Substitutions in a minibinder against the AP complex sigma subunit

The starting design was a 65-residue helical minibinder, modelled with its first two helices against the sigma subunit of an AP complex. All poses and binding outcomes described here were predicted by computer, and none was measured.

Target sequence: MIRCFLVINNFGKPRLIKFYERLSNEERQKAIEDAYRLVSKRLDDLCNFVEDDNLFGGDSQLIYRHFATLYFIVICDKAESELGILDLIQVYVETLDKSFENVCELDIIFNQQKAGLILDQMITGGLVLETNSQEIVTKYKELERSMKQQEKESSNKNAGGTTGSYNKSPRAF

Starting design: PSKDDLFKMLSKQADGIDDMGDPSLDLIIRVFRKNGYDGLSREDFERAYARAKEEKRLRDKGLIN

The binder's Ile17, Met20, Ile28 and Val31 gathered around target Leu106, while its Met9, Phe32 and Asn35 rested against target Phe110. Polar contacts bordered this hydrophobic patch. On one side, the binder's first helix hydrogen-bonded to target Asn9 and Arg15. On the other, its second helix reached target Phe100, Glu101, Asn102, Asp107 and Asn111.

Each variant was made from the current lead, the best design up to that point, and compared with it. All substitutions were in the binder.

Variant 1. In p.Met9Phe + p.Lys34Gln, the methionine being replaced lay against target Phe110. The lysine formed a salt bridge with target Asp107 and hydrogen bonds to the backbone of target Phe100 and Glu101. Predicted affinity decreased, and the variant had no reliable pose. Glutamine lacks the charge for a salt bridge, which may have mattered, but the stiffer ring at position 9 could also have contributed.

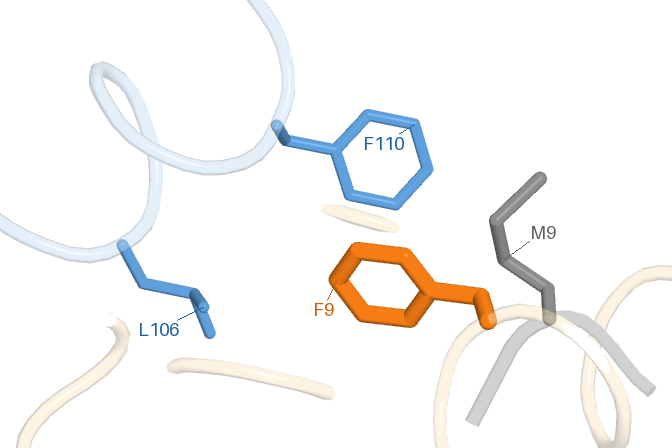
The p.Met9Phe site overlaid on the earlier pose near target Leu106 and Phe110, with the old side chain gray, the new one orange and target residues blue. These views use one predicted model apiece and draw its polar contacts as dashes; the text follows the consensus of the predictions, so the two can differ.

Variant 2. The pair p.Arg30Phe + p.Asn35Asp changed the second helix. Arg30 had hydrogen-bonded to the backbone of target Asn102, while Asn35 had touched target Phe110 and hydrogen-bonded to target Asn111. The variant scored far below the current lead and could not be placed with confidence. Neither new side chain normally donates a hydrogen bond, so either might have left a target partner unsatisfied.

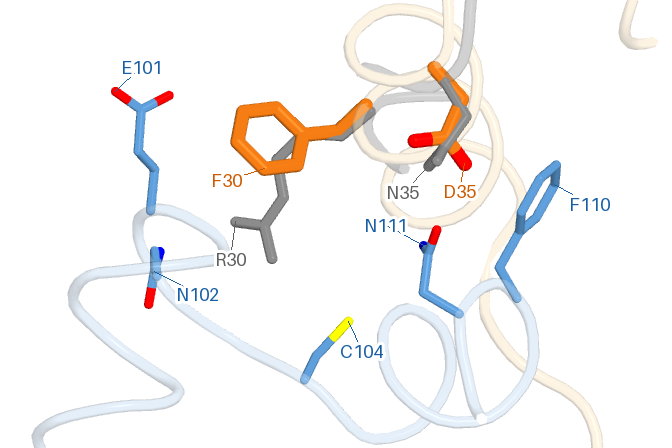
The p.Arg30Phe and p.Asn35Asp sites overlaid on the earlier pose, with target Asn102, Phe110 and Asn111.

Variant 3. On its own, p.Asp18Ser replaced a first-helix residue that had no consistent contact with the target. A large predicted loss followed, with no dependable pose. The contacts offered no explanation.

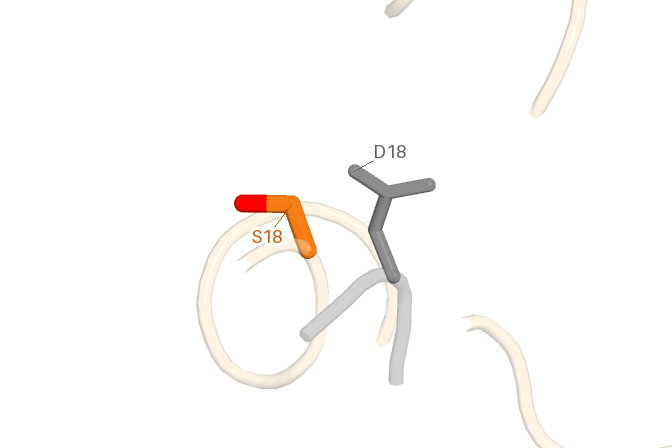
The p.Asp18Ser site overlaid on the earlier pose, with no target residue near enough to draw.

Variant 4. Next door, p.Asp19Ile replaced a residue that lay against target Lys13 and made a backbone hydrogen bond to target Asn9. The modelled interaction became much weaker, and the binder's placement was uncertain. Aspartate's negative charge plausibly suited the nearby target Lys13 and Arg15, whereas isoleucine brought a branched, nonpolar group to that basic surface.

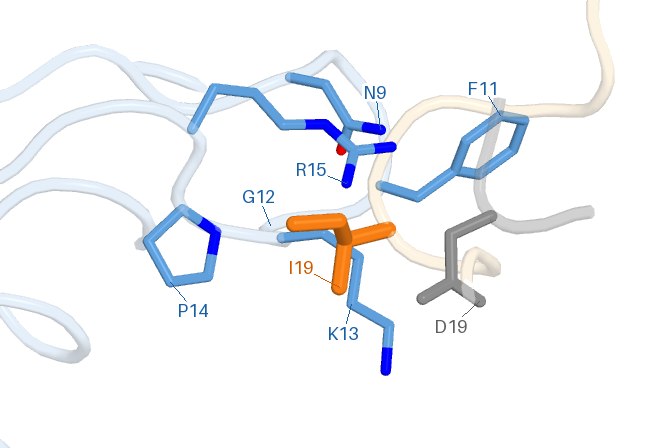
The p.Asp19Ile site overlaid on the earlier pose, with target Asn9, Lys13 and Arg15.

Variant 5. The second helix received p.Ile28Tyr + p.Lys34Leu + p.Asn35Gln. Ile28 had contacted target Leu106, Lys34 had paired with target Asp107, and Asn35 had met target Phe110 and Asn111. Predicted affinity fell sharply, leaving no trustworthy pose. Crowding by tyrosine, loss of the lysine's charge and a longer amide at position 35 were all possible causes.

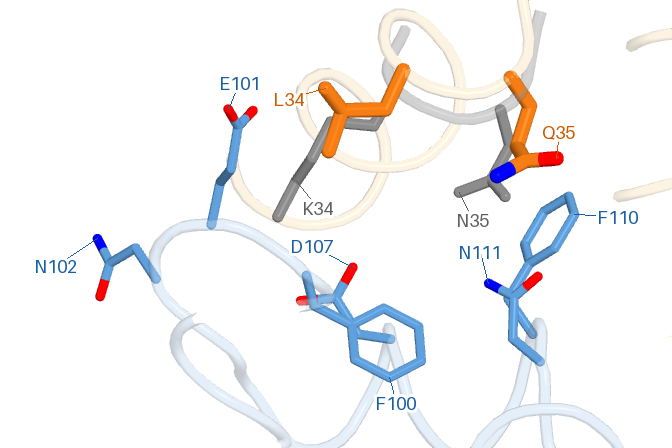
The p.Lys34Leu and p.Asn35Gln sites overlaid on the earlier pose, with target Asp107, Phe110 and Asn111.

Variant 6. The combination p.Asp19Ile + p.Leu27Tyr altered the aspartate beside target Asn9 and Lys13 and a leucine that touched target Cys104. It scored well below the current lead, without a settled pose. Because p.Asp19Ile alone had already caused a large predicted loss, this said little about the tyrosine.

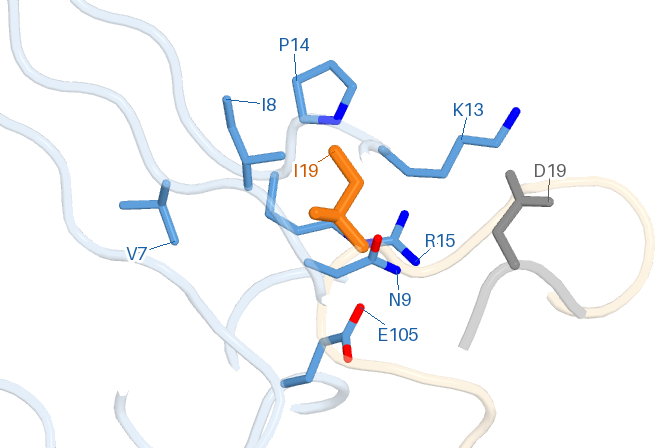
The p.Asp19Ile site overlaid on the earlier pose, with target Asn9, Lys13, Arg15 and Glu105.

Variant 7. With p.Met20His, the substitution fell on a side chain nestled among target Glu105, Leu106 and Ile109. The predicted loss was large, and no convincing pose emerged. Methionine is flexible and nonpolar, and a rigid, polar ring probably could not follow the same contours.

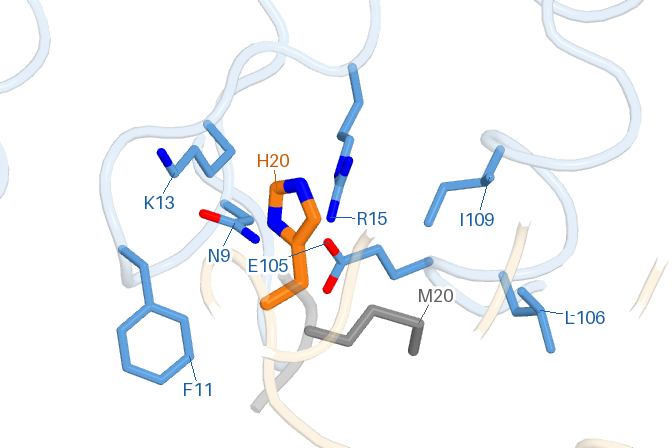
The p.Met20His site overlaid on the earlier pose, with target Glu105, Leu106 and Ile109.

Variant 8. Both p.Met9Gln + p.Gly16Lys lay in the first helix, where Met9 had touched target Phe110 and Gly16 had made a backbone hydrogen bond to target Arg15. Predicted affinity increased, and this variant became the current lead. Lys16 kept the backbone bond, lay along target Ile109 and hydrogen-bonded to target Gln112, while Gln9 only grazed target Phe110. Elsewhere, the binder's Ile17 gained contact with target Phe110, its Asn35 lost that contact, and its Met20 lost touch with target Ile109. Lysine's long stem and polar tip seemed well suited to this spot, although neither substitution was tested alone.

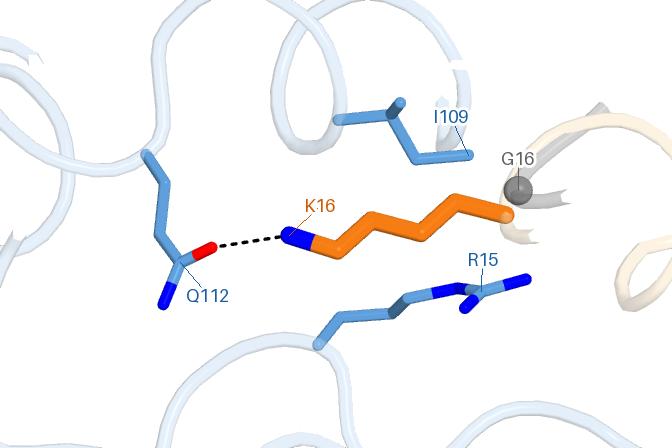
Close-up of p.Gly16Lys with target Arg15, Ile109 and Gln112.

Variant 9. In p.Gln9Ser + p.Lys12Arg + p.Lys34Ile, the old Gln9 had brushed target Phe110 and Lys12 had no regular partner. Lys34 had bonded to target Asp107 and the backbone of target Phe100 and Glu101. The modelled interaction weakened greatly, and the pose became unreliable. Removing Lys34 again coincided with a predicted loss, suggesting that its charged tip mattered, though other substitutions had accompanied it each time.

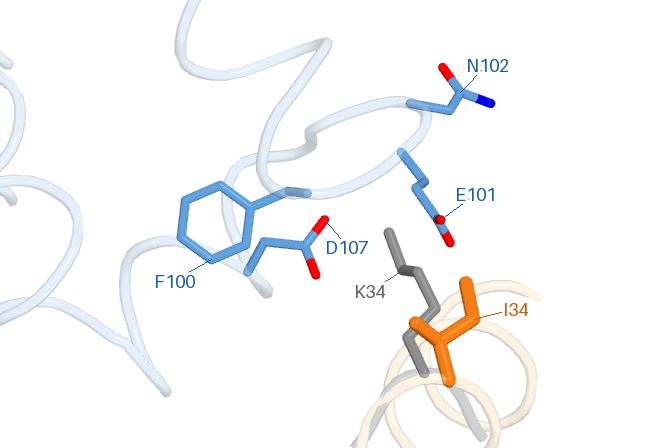
The p.Lys34Ile site overlaid on the earlier pose, with target Phe100, Glu101, Asn102 and Asp107.

Variant 10. The set p.Leu10Val + p.Met20Phe + p.Ile28Tyr spanned both contacting helices. Leu10 had been in slight contact with target Phe110, Met20 had lain against target Glu105 and Leu106, and Ile28 had also met target Leu106. This variant scored far below the current lead and lacked a credible pose. Aromatic rings may have overfilled the space around target Leu106, in keeping with the earlier variants at positions 20 and 28.

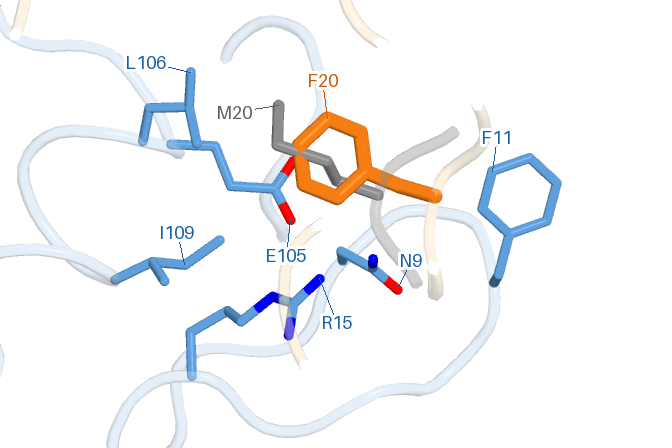
Close-up of p.Met20Phe with target Glu105, Leu106 and Ile109.

Variant 11. At the margin of the interface, p.Leu10Ser + p.Lys12Glu replaced a leucine that skimmed target Phe110 and a lysine with no lasting target contact. Predicted affinity dropped steeply, and the binder could not be reliably positioned. Such sparse contacts did not explain the result, though the leucine may have supported the binder's own fold.

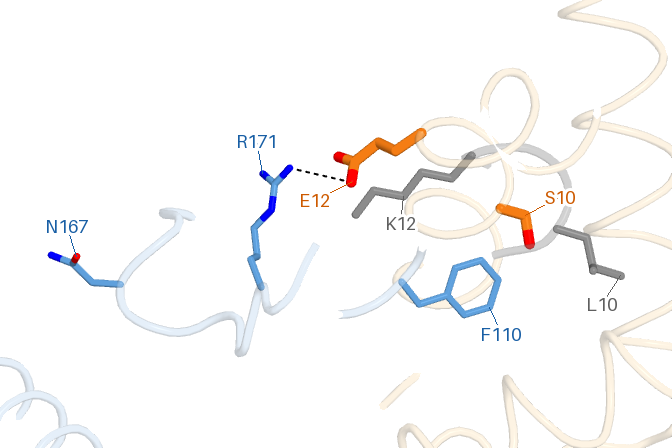
Close-up of p.Leu10Ser and p.Lys12Glu with target Phe110, Asn167 and Arg171.

Variant 12. The single substitution p.Val31Leu enlarged a side chain seated against target Leu106 and Asp107. It brought a large predicted loss and no well-defined pose. Both residues are hydrophobic, so shape was the likelier cause: there may have been room for valine and little more.

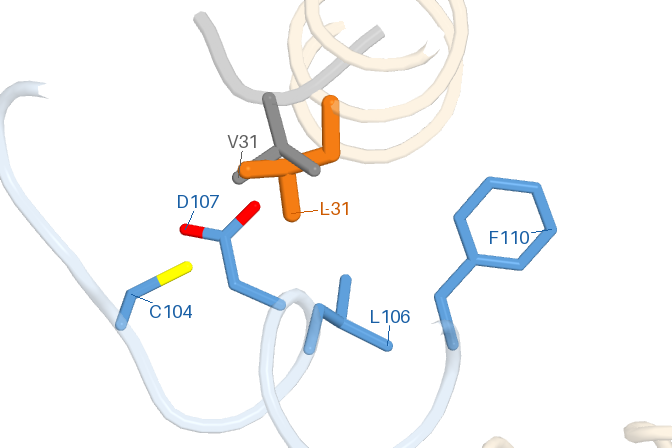
Close-up of p.Val31Leu with target Cys104, Leu106, Asp107 and Phe110.

Variant 13. In p.Leu27Ile + p.Val31Asp + p.Phe32Met, all the old residues belonged to the second helix. In the current lead, Leu27 touched target Leu106, Val31 touched target Leu106 and Asp107, and Phe32 touched target Phe110. The modelled interaction was far weaker, with no secure placement. A negative charge at position 31 would have faced both a hydrophobic side chain and another aspartate, a plausible penalty that could not be separated from the other substitutions.

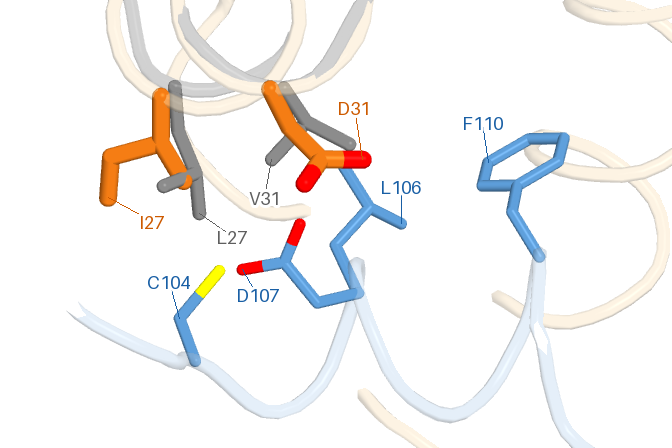
The p.Leu27Ile and p.Val31Asp sites overlaid on the earlier pose, with target Cys104, Leu106 and Asp107.

Variant 14. The substitution p.Asp18Ser was now made in a binder carrying Gln9 and Lys16, where Asp18 still had no consistent target contact. The variant scored above the current lead and replaced it. Ser18 made no consistent contact either, but the binder's loop residue Pro23 now met target Leu106. The effect was presumably indirect. Set beside variant 3, it showed that one substitution could have opposite predicted effects in different backgrounds.

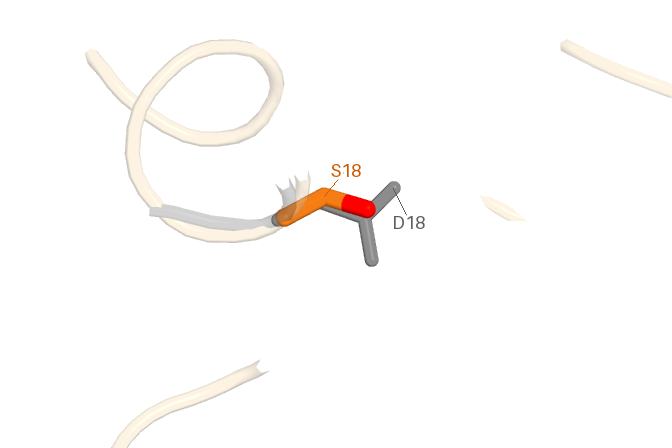
Close-up of p.Asp18Ser, with no target residue within drawing range.

Variant 15. In the loop between the first two helices, p.Pro23Ala replaced the proline resting on target Leu106. Predicted affinity decreased. Ala23 scarcely reached that leucine, although the binder's Leu27 picked up contacts with target Cys104 and Leu106. Proline's ring may have offered more surface while also holding the loop in shape.

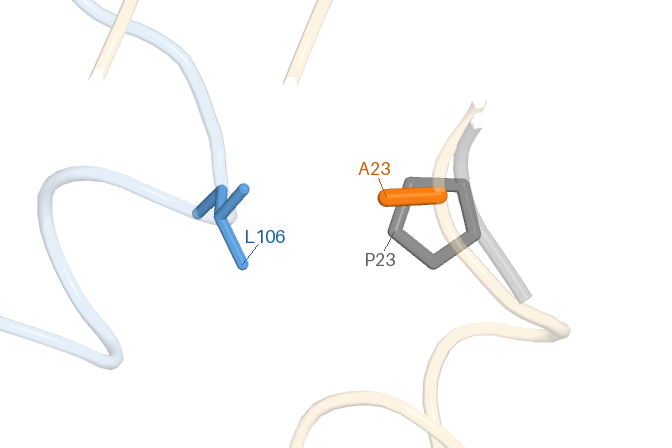
Close-up of p.Pro23Ala with target Leu106.

Variant 16. The substitutions p.Gln13Leu + p.Tyr37Phe + p.Arg47Glu fell in the first helix, a loop and the third helix. Only Gln13 had steady target contacts, with Ile109 and Phe110. The modelled interaction grew stronger, and all these substitutions were carried forward. Leu13 kept the same partners, Phe37 lightly touched target Phe110, and Glu47 made no regular contact. The binder's Val31 also reached target Phe110, while its Pro23 left target Leu106. Leucine was probably a better match than glutamine for its nonpolar partners, but its share of the predicted gain was not isolated.

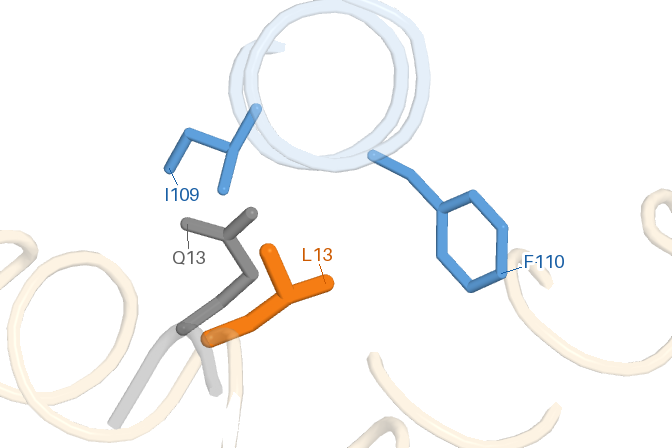
Close-up of p.Gln13Leu with target Ile109 and Phe110.

Variant 17. With p.Gln9Met + p.Asp19Ser, position 9 reverted from a glutamine that grazed target Phe110, and the aspartate beside target Asn9 and Lys13 was replaced. The variant scored below the current lead. Met9 regained its contact with target Phe110, and Ser19 kept the aspartate's contacts while adding a hydrogen bond to target Arg15. However, the binder's Ile28 lost touch with target Leu106. That change, or the missing negative charge, may have outweighed the additions.

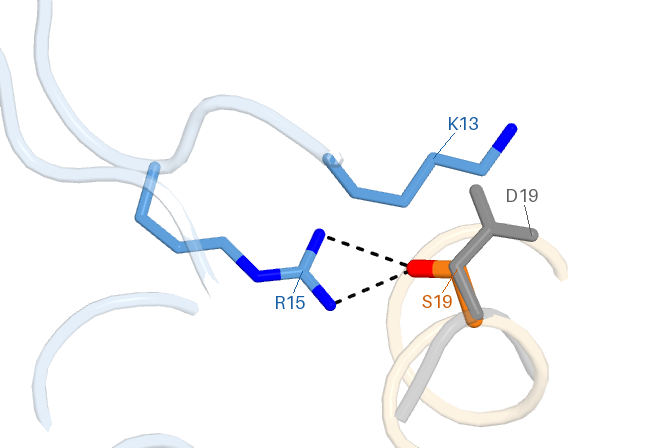
Close-up of p.Asp19Ser with target Lys13 and Arg15.

Variant 18. In p.Asp19Ala + p.Asn35Phe, the aspartate had again been next to target Asn9 and Lys13, while the asparagine had touched target Phe110 and hydrogen-bonded to target Asn111. The predicted loss was large. Ala19 preserved the aspartate's contacts, and Phe35 lay against target Phe100, Phe110 and Asn111 but lost the hydrogen bond. The binder's Lys34 gained a bond to the backbone of target Asn102, and its Val31 lost contact with target Phe110. The added aromatic surface apparently did not make up for the polar groups removed.

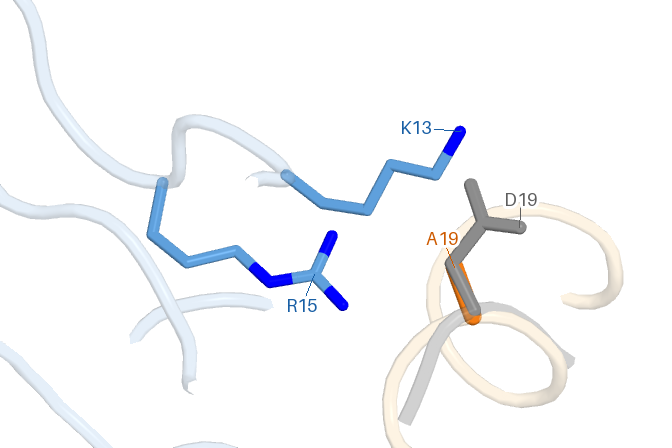
Close-up of p.Asp19Ala with target Lys13 and Arg15.

The best design overall was variant 16, which carried p.Met9Gln + p.Gln13Leu + p.Gly16Lys + p.Asp18Ser + p.Tyr37Phe + p.Arg47Glu. It scored far above the starting design, and its interface was predicted with confidence.

Final design: PSKDDLFKQLSKLADKISDMGDPSLDLIIRVFRKNGFDGLSREDFEEAYARAKEEKRLRDKGLIN

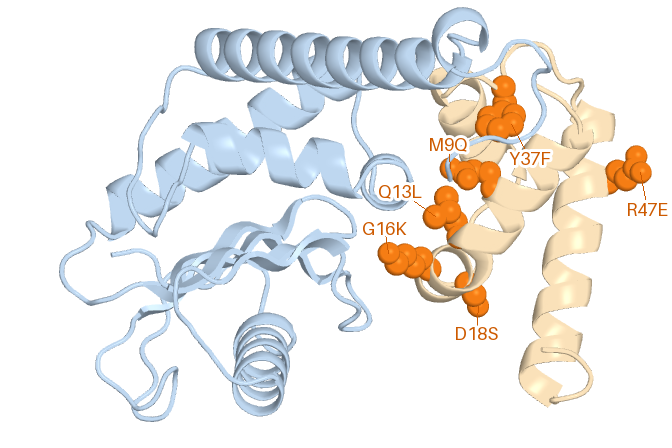
The whole final complex, with the target pale blue, the binder pale orange and side chains that differ from the start as orange spheres.

Against this target, the predictions favored closely fitted nonpolar side chains over target Leu106, Ile109 and Phe110. The binder's Leu13, Ile17, Met20, Ile28, Val31 and Phe32 covered that patch, with Leu27 beside target Cys104. Position 20 appeared to need a flexible hydrophobic chain and position 31 a small one. Histidine at 20 and leucine at 31 each caused a large predicted loss alone, and combinations placing aromatic rings at 20, 27 or 28 also scored poorly.

Around the patch, the predictions favored matched polar groups on the binder: Lys16 reaching target Gln112, Asp19 beside target Lys13 and Arg15, Lys34 paired with target Asp107, and Asn35 bonded to target Asn111. Every variant that replaced Asp19, Lys34 or Asn35 scored below the current lead, although only Asp19 was changed alone. The predictions therefore argued for keeping those polar groups, avoiding extra bulk around target Leu106, and judging peripheral substitutions such as p.Asp18Ser in the sequence that would carry them.